# Side-chain swaps at an antibody interface with phosphoglycerate mutase

Target, phosphoglycerate mutase from Hyphomonadaceae: MLSRRLALGLLASITLAACASSPAPDARHIYLVRHAEKAAGDDPDLTVVGRARADILATELKQAGLTAIYSTDTRRTRQTALPIAKATGLTVLPYDAGNLETFANMLRATPGNILVVGHSNTTPELVKALGGKPGAPIVEATEYDRLYVLTSKGRRFQTEIRRYGN

Starting antibody Fv: VH: QVQLVQSGAEVKKPGASVKVSCKASGYTFTDHQINWMRQAPGQGLEWMGWIYPKSGRTTYADKFQGRVTFTLDTSISTAYMELSRLRSDDTAVYYCARKQTFETELDYWGQGTLVTVSS VL: DVVMTQSPLSLPVTLGQPASISCRSSQSLLISSWGRYLHWYLQKPGQSPQLLIYLVSNRASGVPDRFSGSGSGTDFTLKISRVEAEDVGVYYCMQQLQQRLTFGQGTKLEIK

Computed backbone of the complex, before any changes:
């Protein structure tokens, strides 16, 4: 009985040391999305489909270990962020889409995993300002499912483009 | 009617711990952060951190990291703040307040709990 | 660390006269929309703080229209057009920056 306790303790110690030893502090992620589907008009709300997409985003990122959420100050972008904000308890902080280079510098200096909600034109531009690869332009009429995942690599970010929802 | 009701005043000796409760009513407890502040006699407000009832996630102000712990009992819509290794300069009124998600204001405050640390 | 600096710290005012309180953030708000998360609280003698103004300029429920807030960037002002006896207390600005809150030092308003 004593030897099994010592063996389990040693095994758990070795396992924890091996699992915990280095990778987490060097790897962090920035997640970037365009706002979900929106109604017509000036500063519109999300549609029913857009609200469902925002819920799916929250499900996709609930376990991402987010430490910050940023959104431009429009109804559609704030509403896209709302479900994940409610899942995490994080405050949605605004940013100025008119000065993305300054915001990119802020993001590089902000530790942890971050979600950024923006627009079809500004989101790829911000990916580029972060030193990532934005890929093709977002198709404004139809493309609401692009999820950029930037992974830190020194001062630069490696870019992955995922799809979410549908 | 949103209301935050705190536990009563406490007198503690240096080196002890204190646990202050904050019972919420009149809203969905799990949808809002509870923020903790304190105010030493004759001094200004000092933010200590927050807890999110839905997940138990916490953020502590750097000054209090390692001495303060926020906990919850969601079955009775209650948040707790525990401060350990008390010093005389921890004598203060401790407040809880509810926070709005987008507008970020602390819109409802508890009545405050005086904690006196004396030998 | 961000510091919110209030001026003045002590504000004696004659009843019926205007009062003005300044709040400045030490944070460089290169992102101008962050300034909008600036709030004002009044702590009357013997009471807990209560929300007075939120989002720079919006009066909380029940707050008289003699109170107004303004400002942008790093500089904000609370004005009382005509001070009444019930306005006595300590006024705090508070700002959300990142996932943290920061209070000003407080301004004690007294009737002289």
């Amino acid at each position: 009985m004593l030897s099994r306790r010592l063996a389990l303790g040693l095994l758990a110690s070795i396992t924890l040391a091996a699992c915990a030893s280095s990778p987490a502090p060097d790897a962090r992620h920035i997640y970037l999305v365009r706002h979900a589907e929106k109604a017509a008009g000036d500063d519109p709300d999300l549609t029913v489909v857009g609200r469902a997409r925002a819920d799916i985003l929250a499900t996709e990122l609930k376990q991402a270990g987010l430490t910050a959420i940023y959104s431009t100050d429009t109804r559609r972008t704030r509403q896209t962020a709302l479900p994940i904000a409610k899942a995490t308890g994080l405050t949605v902080l605004p940013y100025d889409a008119g000065n993305l280079e300054t915001f990119a510098n802020m993001l590089r200096a902000t530790p942890g995993n971050i979600l950024v909600v923006g627009h079809s034109n500004t989101t790829p531009e911000l990916v580029k300002a972060l030193g990532g690869k934005p890929g093709a332009p977002i198709v404004e009429a139809t493309e609401y499912d692009r999820l950029y995942v930037l992974t830190s690599k020194g001062r630069r970010f490696q870019t992955e483009i995922r799809r979410y929802g549908n | 009617q949103v209301q935050l009701v705190q536990s009563g005043a406490e007198v503690k000796k240096p080196g002890a711990s204190v646990k202050v409760s904050c019972k919420a009513s009149g809203y969905t407890f799990t949808d809002h952060q509870i923020n903790w502040m304190r105010q030493a006699p004759g001094q200004g407000l000092e933010w200590m951190g927050w807890i999110y009832p839905k997940s138990g996630r916490t953020t502590y102000a750097d000054k209090f990291q390692g001495r303060v712990t926020f906990t919850l009992d969601t079955s009775i819509s209650t948040a707790y703040m525990e401060l350990s290794r008390l010093r005389s300069d921890d004598t203060a009124v401790y407040y809880c307040a509810r926070k709005q998600t987008f507008e970020t204001e602390l819109d409802y405050w508890g009545q405050g709990t005086l904690v006196t640390v004396s030998s | 660390d961000v510091v919110m600096t209030q001026s003045p710290l002590s504000l004696p005012v004659t009843l019926g006269q205007p009062a003005s309180i300044s709040c400045r953030s030490s944070q460089s708000l290169l992102i101008s929309s962050w300034g909008r998360y600036l709030h004002w609280y009044l702590q009357k003698p013997g009471q807990s703080p209560q929300l007075l103004i939120y989002l720079v300029s919006n009066r909380a429920s029940g707050v008289p229209d003699r109170f107004s807030g303004s400002g942008s960037g790093t500089d904000f002002t609370l004005k009382i057009s005509r001070v009444e006896a019930e306005d006595v207390g300590v006024y705090y600005c508070m700002q959300q920056l990142q996932q943290r809150l920061t209070f000003g030092q407080g301004t004690k308003l007294e009737i002289k």

The site centres on target residues Lys86 to Pro94, where a helix ends and runs into a loop, with Leu66, Tyr70, Asp73 and the helix bearing Thr102 and Met106 nearby. Antibody residues are marked HC (heavy chain) or LC (light chain), and numbering is sequential along each chain. All structures and binding outcomes here are computed, not measured. Each mutant is made from and compared with the current lead, initially the starting Fv.

## The HC loops at the end of the target helix

The first mutant has serine in place of HC Gln100, a CDR-H3 residue with no consistent target contact. The swap does essentially nothing to predicted binding. Serine does not engage the target either, which probably explains the indifference, and glutamine is retained.

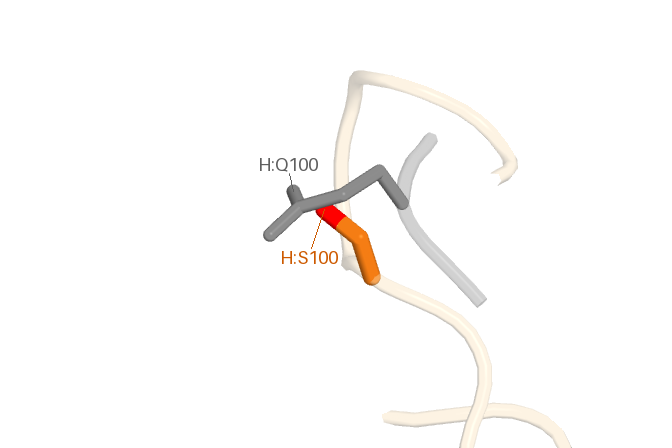
Serine in place of HC Gln100, with the old side chain gray and the new one orange; target residues, blue in other close-ups, are too distant to appear. Throughout, dashed lines are the polar contacts of just the one model drawn; a bond that most other predictions lack is treated as absent in the text.

The next mutant has asparagine in place of HC Tyr52. This CDR-H2 tyrosine hydrogen-bonds to the backbone of target Lys86 and lies against target Lys86, Thr88 and Gly89. Against the current lead, predicted binding is far worse. No reliable bound arrangement emerges, so the cause is uncertain, but a small amide probably cannot cover the helix end as the ring does.

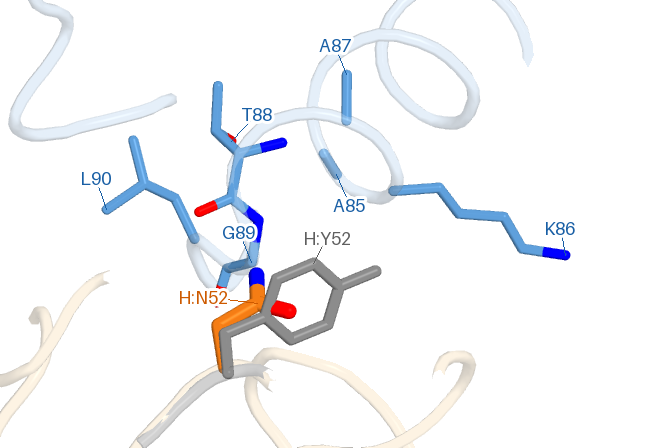
Asparagine in place of HC Tyr52, overlaid on the earlier pose beside target Ala85 to Leu90.

Glycine in place of HC Lys99 alters a CDR-H3 residue that hydrogen-bonds to target Thr91. Predicted recognition of the target is far poorer. The mutant cannot be placed with confidence; the missing amine and a more flexible loop are both plausible causes.

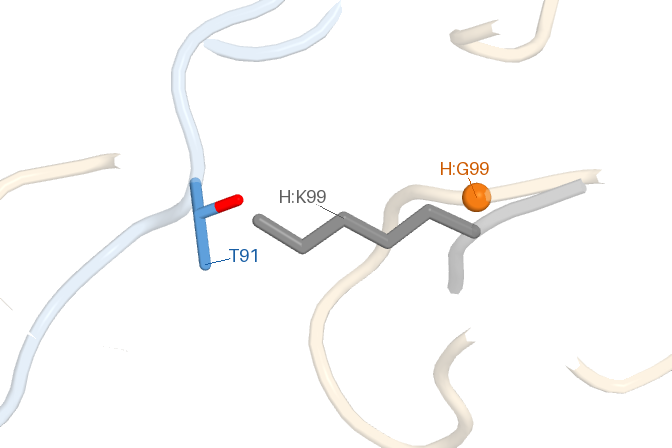
Glycine in place of HC Lys99, with target Thr91.

Glutamate in place of HC Tyr52 puts an acid where the ring meets target Lys86, Thr88 and Gly89. The result is a far looser binder in the model. Its position on the target is unresolved. Loss of the ring may be enough, and a carboxylate is also a poor partner for the carbonyls exposed where a helix ends.

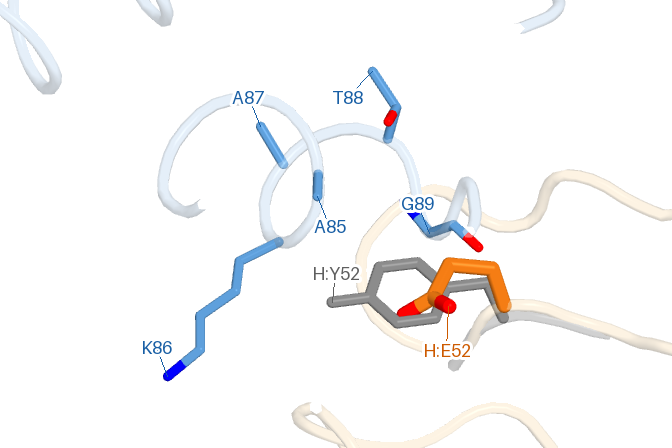
Glutamate in place of HC Tyr52, overlaid on the earlier pose beside target Ala85 to Gly89.

Asparagine in place of HC Ser55 lengthens a CDR-H2 side chain that only grazes target Ala87 and Thr88. Predicted binding is greatly improved, and this mutant becomes the current lead. The asparagine hydrogen-bonds to the backbone of both residues, probably because its amide reaches groups that serine cannot. That apparently outweighs the loss of LC Ile31's packing against target Tyr95 and Phe103.

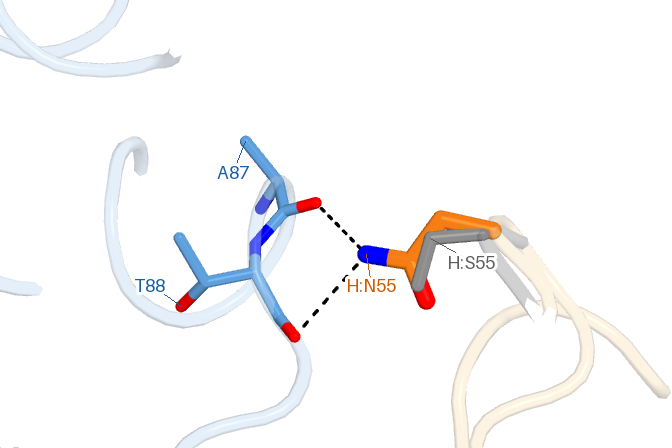
Asparagine in place of HC Ser55, with target Ala87 and Thr88.

Arginine in place of HC Lys99 offers target Thr91 a different positively charged hydrogen-bond partner. The swap leaves the Fv a much weaker predicted binder. Arginine keeps the bond, and LC Gln96 gains one to the same threonine, so the contacts do not explain the result. The bulkier guanidinium may fit poorly.

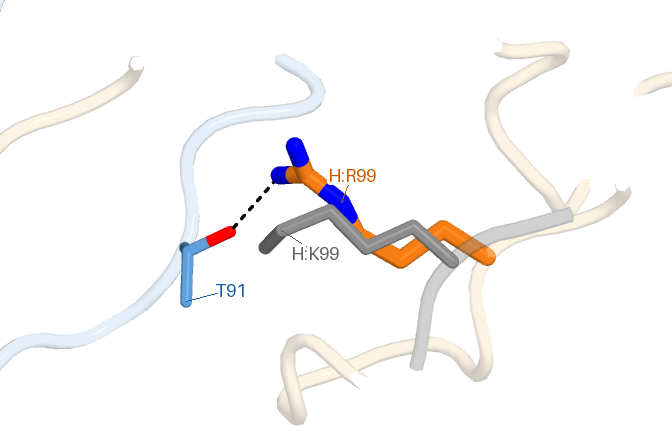
Arginine in place of HC Lys99, with target Thr91.

## The LC loops around target Met106 and Thr91

Tryptophan in place of LC Gln98 replaces a CDR-L3 residue that hydrogen-bonds to target Tyr70. The effect is to improve predicted binding, and the swap joins HC Asn55 in the current lead. Tryptophan gives up the hydrogen bond and rests against target Met106. Covering that hydrophobic side chain with an indole seems worth more than the polar contact.

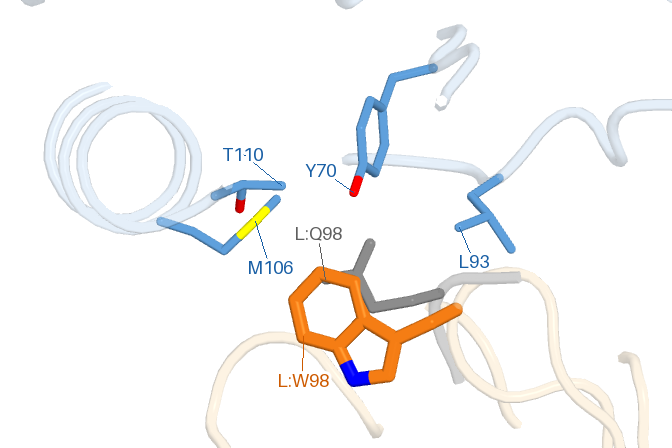
Tryptophan in place of LC Gln98, with target Tyr70, Leu93, Met106 and Thr110.

Asparagine in place of LC Gln99 shortens a residue that packs against target Leu90 and Thr91 and hydrogen-bonds to the latter's backbone. Relative to the current lead, computed binding is far worse. Asparagine makes no lasting contact, the Fv shifts, and LC Tyr37 loses its bond to the backbone of target Val92. New contacts from HC Phe102 to target Arg78 and from LC Gln96 to target Thr91 do not compensate. The amide apparently needs glutamine's reach.

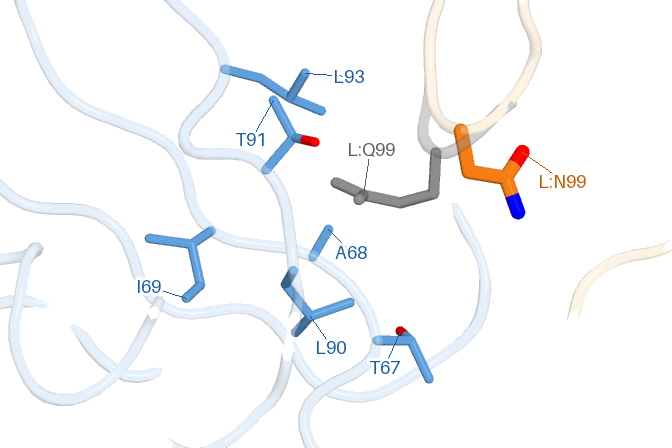
Asparagine in place of LC Gln99, with target Thr67 to Ile69, Leu90, Thr91 and Leu93.

Glycine in place of LC Leu30 removes a CDR-L1 side chain that sits against target Thr102 and Met106. Modelled recognition is much poorer. Glycine only brushes Thr102, suggesting that this helix face needs nonpolar bulk against it, though added loop flexibility may contribute.

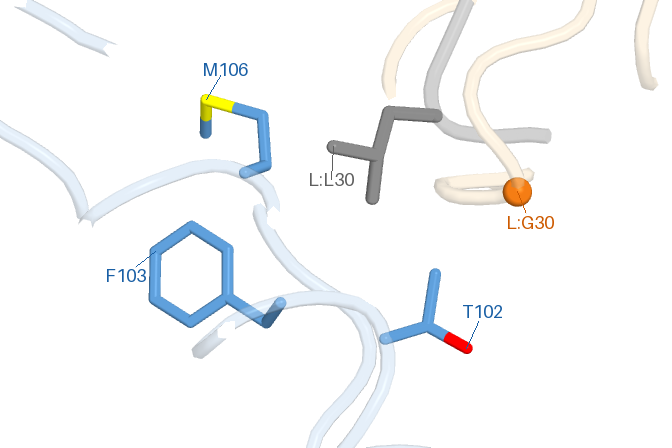
Glycine in place of LC Leu30, with target Thr102, Phe103 and Met106.

## Polar contacts with the target loops

Glutamine in place of HC Arg57 changes a CDR-H2 residue that hydrogen-bonds to the backbone of target Leu66 and lies along target Leu90. This Fv is predicted to bind far more loosely than the current lead. Glutamine merely skims target Thr88 and Leu90, and is probably too short to reach Leu66.

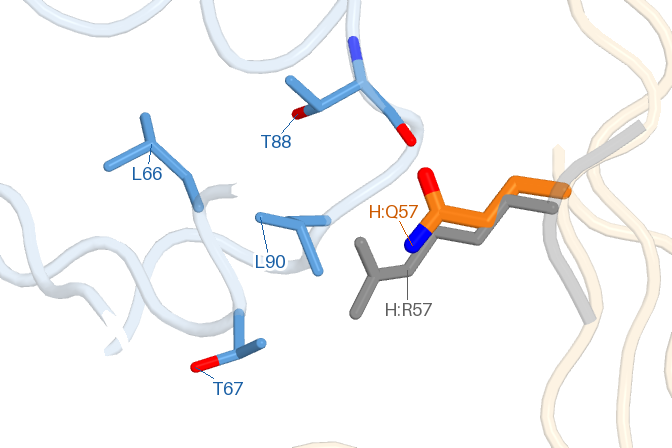
Glutamine in place of HC Arg57, with target Leu66, Thr67, Thr88 and Leu90.

Glutamate in place of LC Gln99 puts a similarly sized acid where the amide meets target Leu90 and Thr91. Predicted binding is severely impaired. Glutamate keeps the Leu90 packing and the Thr91 backbone bond, and trades packing on Thr91 for another hydrogen bond. HC Phe102 and LC Gln96 also gain contacts, but LC Trp34 and LC Tyr37 lose their bonds to the backbone of target Pro94 and Val92. Those losses, or the cost of partly burying a charge, may be responsible.

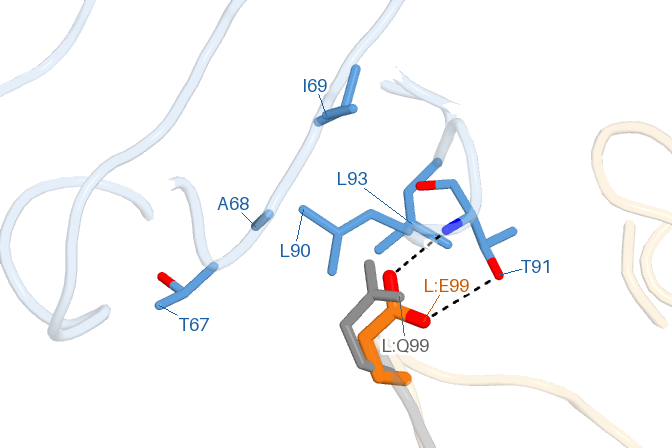
Glutamate in place of LC Gln99, with target Thr67 to Ile69, Leu90, Thr91 and Leu93.

Phenylalanine in place of LC Arg36 removes a CDR-L1 charge that forms a salt bridge with target Asp73 but also lies near the positive target Arg78. The swap leaves a far weaker binder by prediction. The ring scarcely reaches target Pro94, the Fv shifts, and LC Trp34 loses its packing on target Leu93 and its Pro94 backbone bond. LC Gln96 and LC Trp98 find new packing on target Leu93 and Thr110, respectively. The salt bridge likely helps position the loop and outweighs any repulsion.

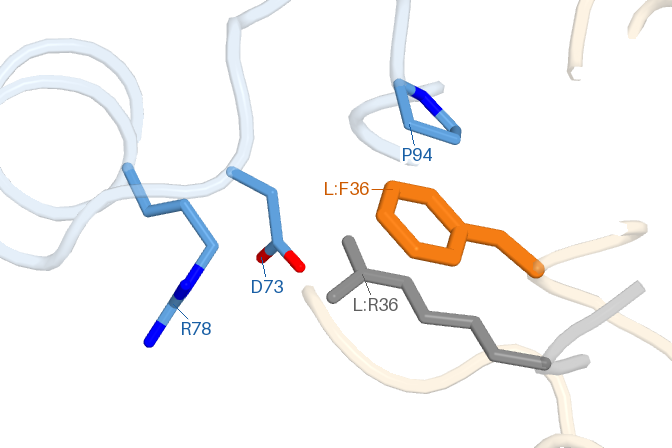
Phenylalanine in place of LC Arg36, with target Asp73, Arg78 and Pro94.

## CDR-H2 at target Lys86 and Leu66

Leucine in place of HC Tyr52 puts a branched hydrophobic group where the ring meets target Lys86, Thr88 and Gly89. The swap sharply reduces predicted binding. No dependable pose is found, but hydrophobicity alone appears insufficient: leucine has neither a flat face nor a hydroxyl.

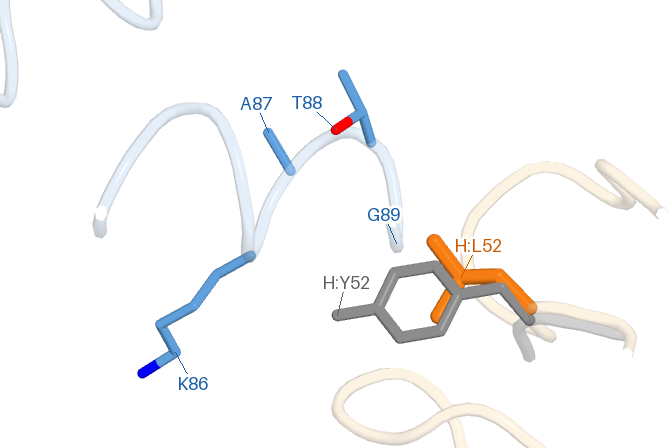
Leucine in place of HC Tyr52, with target Lys86 to Gly89.

Aspartate in place of HC Tyr52 substitutes a short acid for the same ring and its bond to the target Lys86 backbone. Compared with the current lead, modelled binding is far worse. The pose is again uncertain. Loss of the phenol ring, shared by all the swaps tried here, is the simplest explanation.

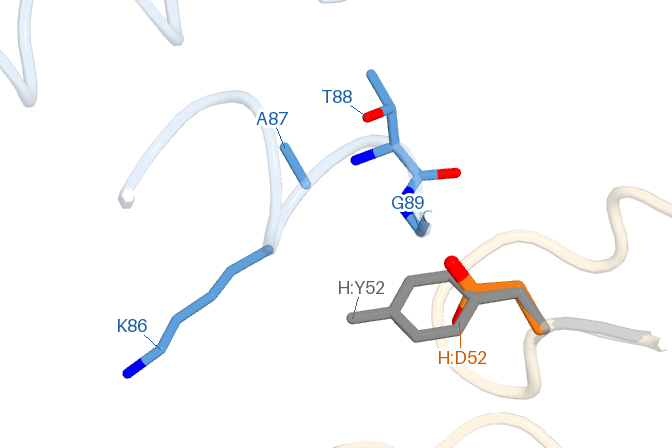
Aspartate in place of HC Tyr52, overlaid on the earlier pose beside target Lys86 to Gly89.

Histidine in place of HC Arg57 puts a compact ring where arginine extends to target Leu66 and Leu90. Predicted recognition is far poorer. Histidine holds no stable contact, and HC Asn55 loses its bond to the backbone of target Thr88. As with glutamine, the missing length and positive charge are the likely causes.

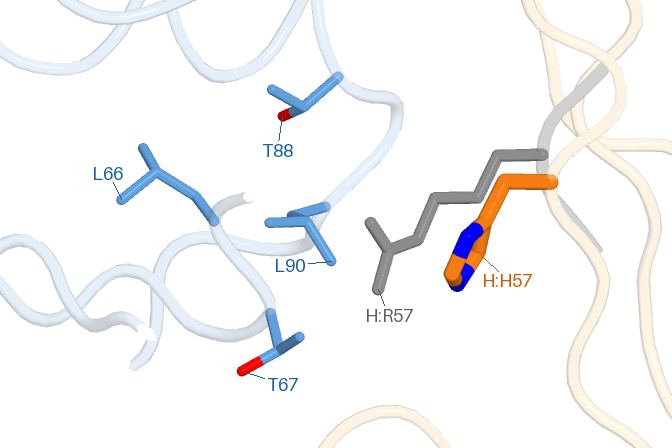
Histidine in place of HC Arg57, with target Leu66, Thr67, Thr88 and Leu90.

## CDR-L1 at target Pro94

Tyrosine in place of LC Trp34 exchanges the aromatic residue that covers target Leu93 and Pro94 and hydrogen-bonds to the Pro94 backbone. The mutant is predicted to bind more loosely than the current lead. Tyrosine keeps the packing but not the bond, while LC Tyr37 loses its packing on target Leu93 and LC Trp98 its packing on target Met106. The indole probably places a hydrogen-bond donor where tyrosine cannot.

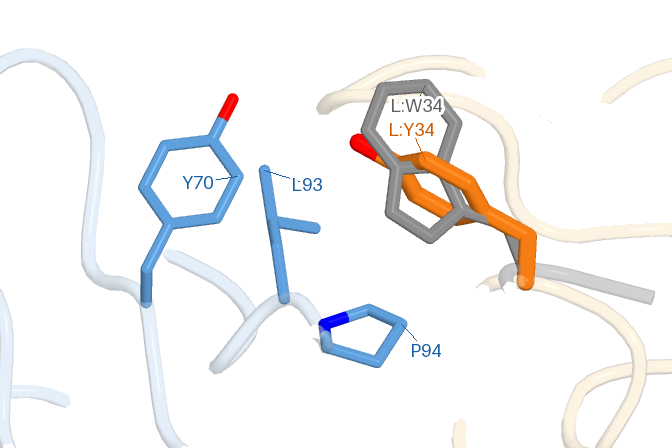
Tyrosine in place of LC Trp34, with target Tyr70, Leu93 and Pro94.

## The interface as a whole

The best design carries asparagine in place of HC Ser55 and tryptophan in place of LC Gln98. It is predicted to bind far better than the starting Fv, with a confidently modelled interface.

Final Fv: VH: QVQLVQSGAEVKKPGASVKVSCKASGYTFTDHQINWMRQAPGQGLEWMGWIYPKNGRTTYADKFQGRVTFTLDTSISTAYMELSRLRSDDTAVYYCARKQTFETELDYWGQGTLVTVSS VL: DVVMTQSPLSLPVTLGQPASISCRSSQSLLISSWGRYLHWYLQKPGQSPQLLIYLVSNRASGVPDRFSGSGSGTDFTLKISRVEAEDVGVYYCMQQLWQRLTFGQGTKLEIK

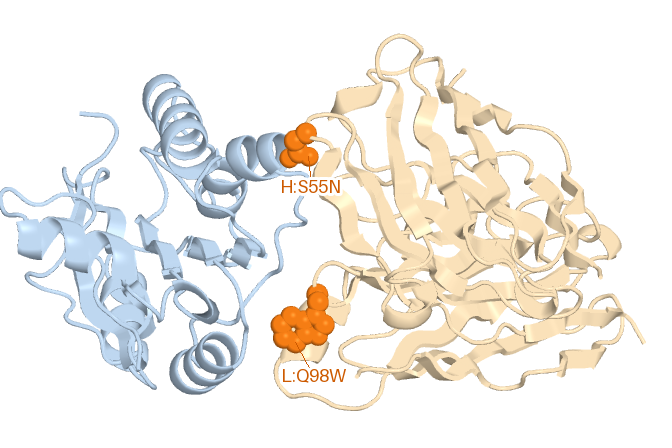
The final complex, with the target pale blue, the Fv pale orange, and HC Asn55 and LC Trp98 as orange spheres.

The predictions favor a binder that hydrogen-bonds to this target's exposed backbone with side chains of suitable reach. On the HC, that means Tyr52 at target Lys86, Asn55 at target Ala87 and Thr88, and Arg57 at target Leu66. On the LC, it means the neutral amide of Gln99 at target Thr91 and the indole of Trp34 at target Pro94. They also favor nonpolar bulk from LC Leu30 and LC Trp98 over target Met106, HC Lys99 at target Thr91, and LC Arg36 paired with target Asp73. HC Gln100 tolerates serine without predicted gain.

The predictions argue against shortening these contact residues, removing the HC Tyr52 ring, placing an acid at LC position 99 or giving up the salt bridge. Even conservative swaps, such as arginine for HC Lys99 or tyrosine for LC Trp34, lower predicted binding, so each side chain appears to need a particular length and shape as well as suitable chemistry.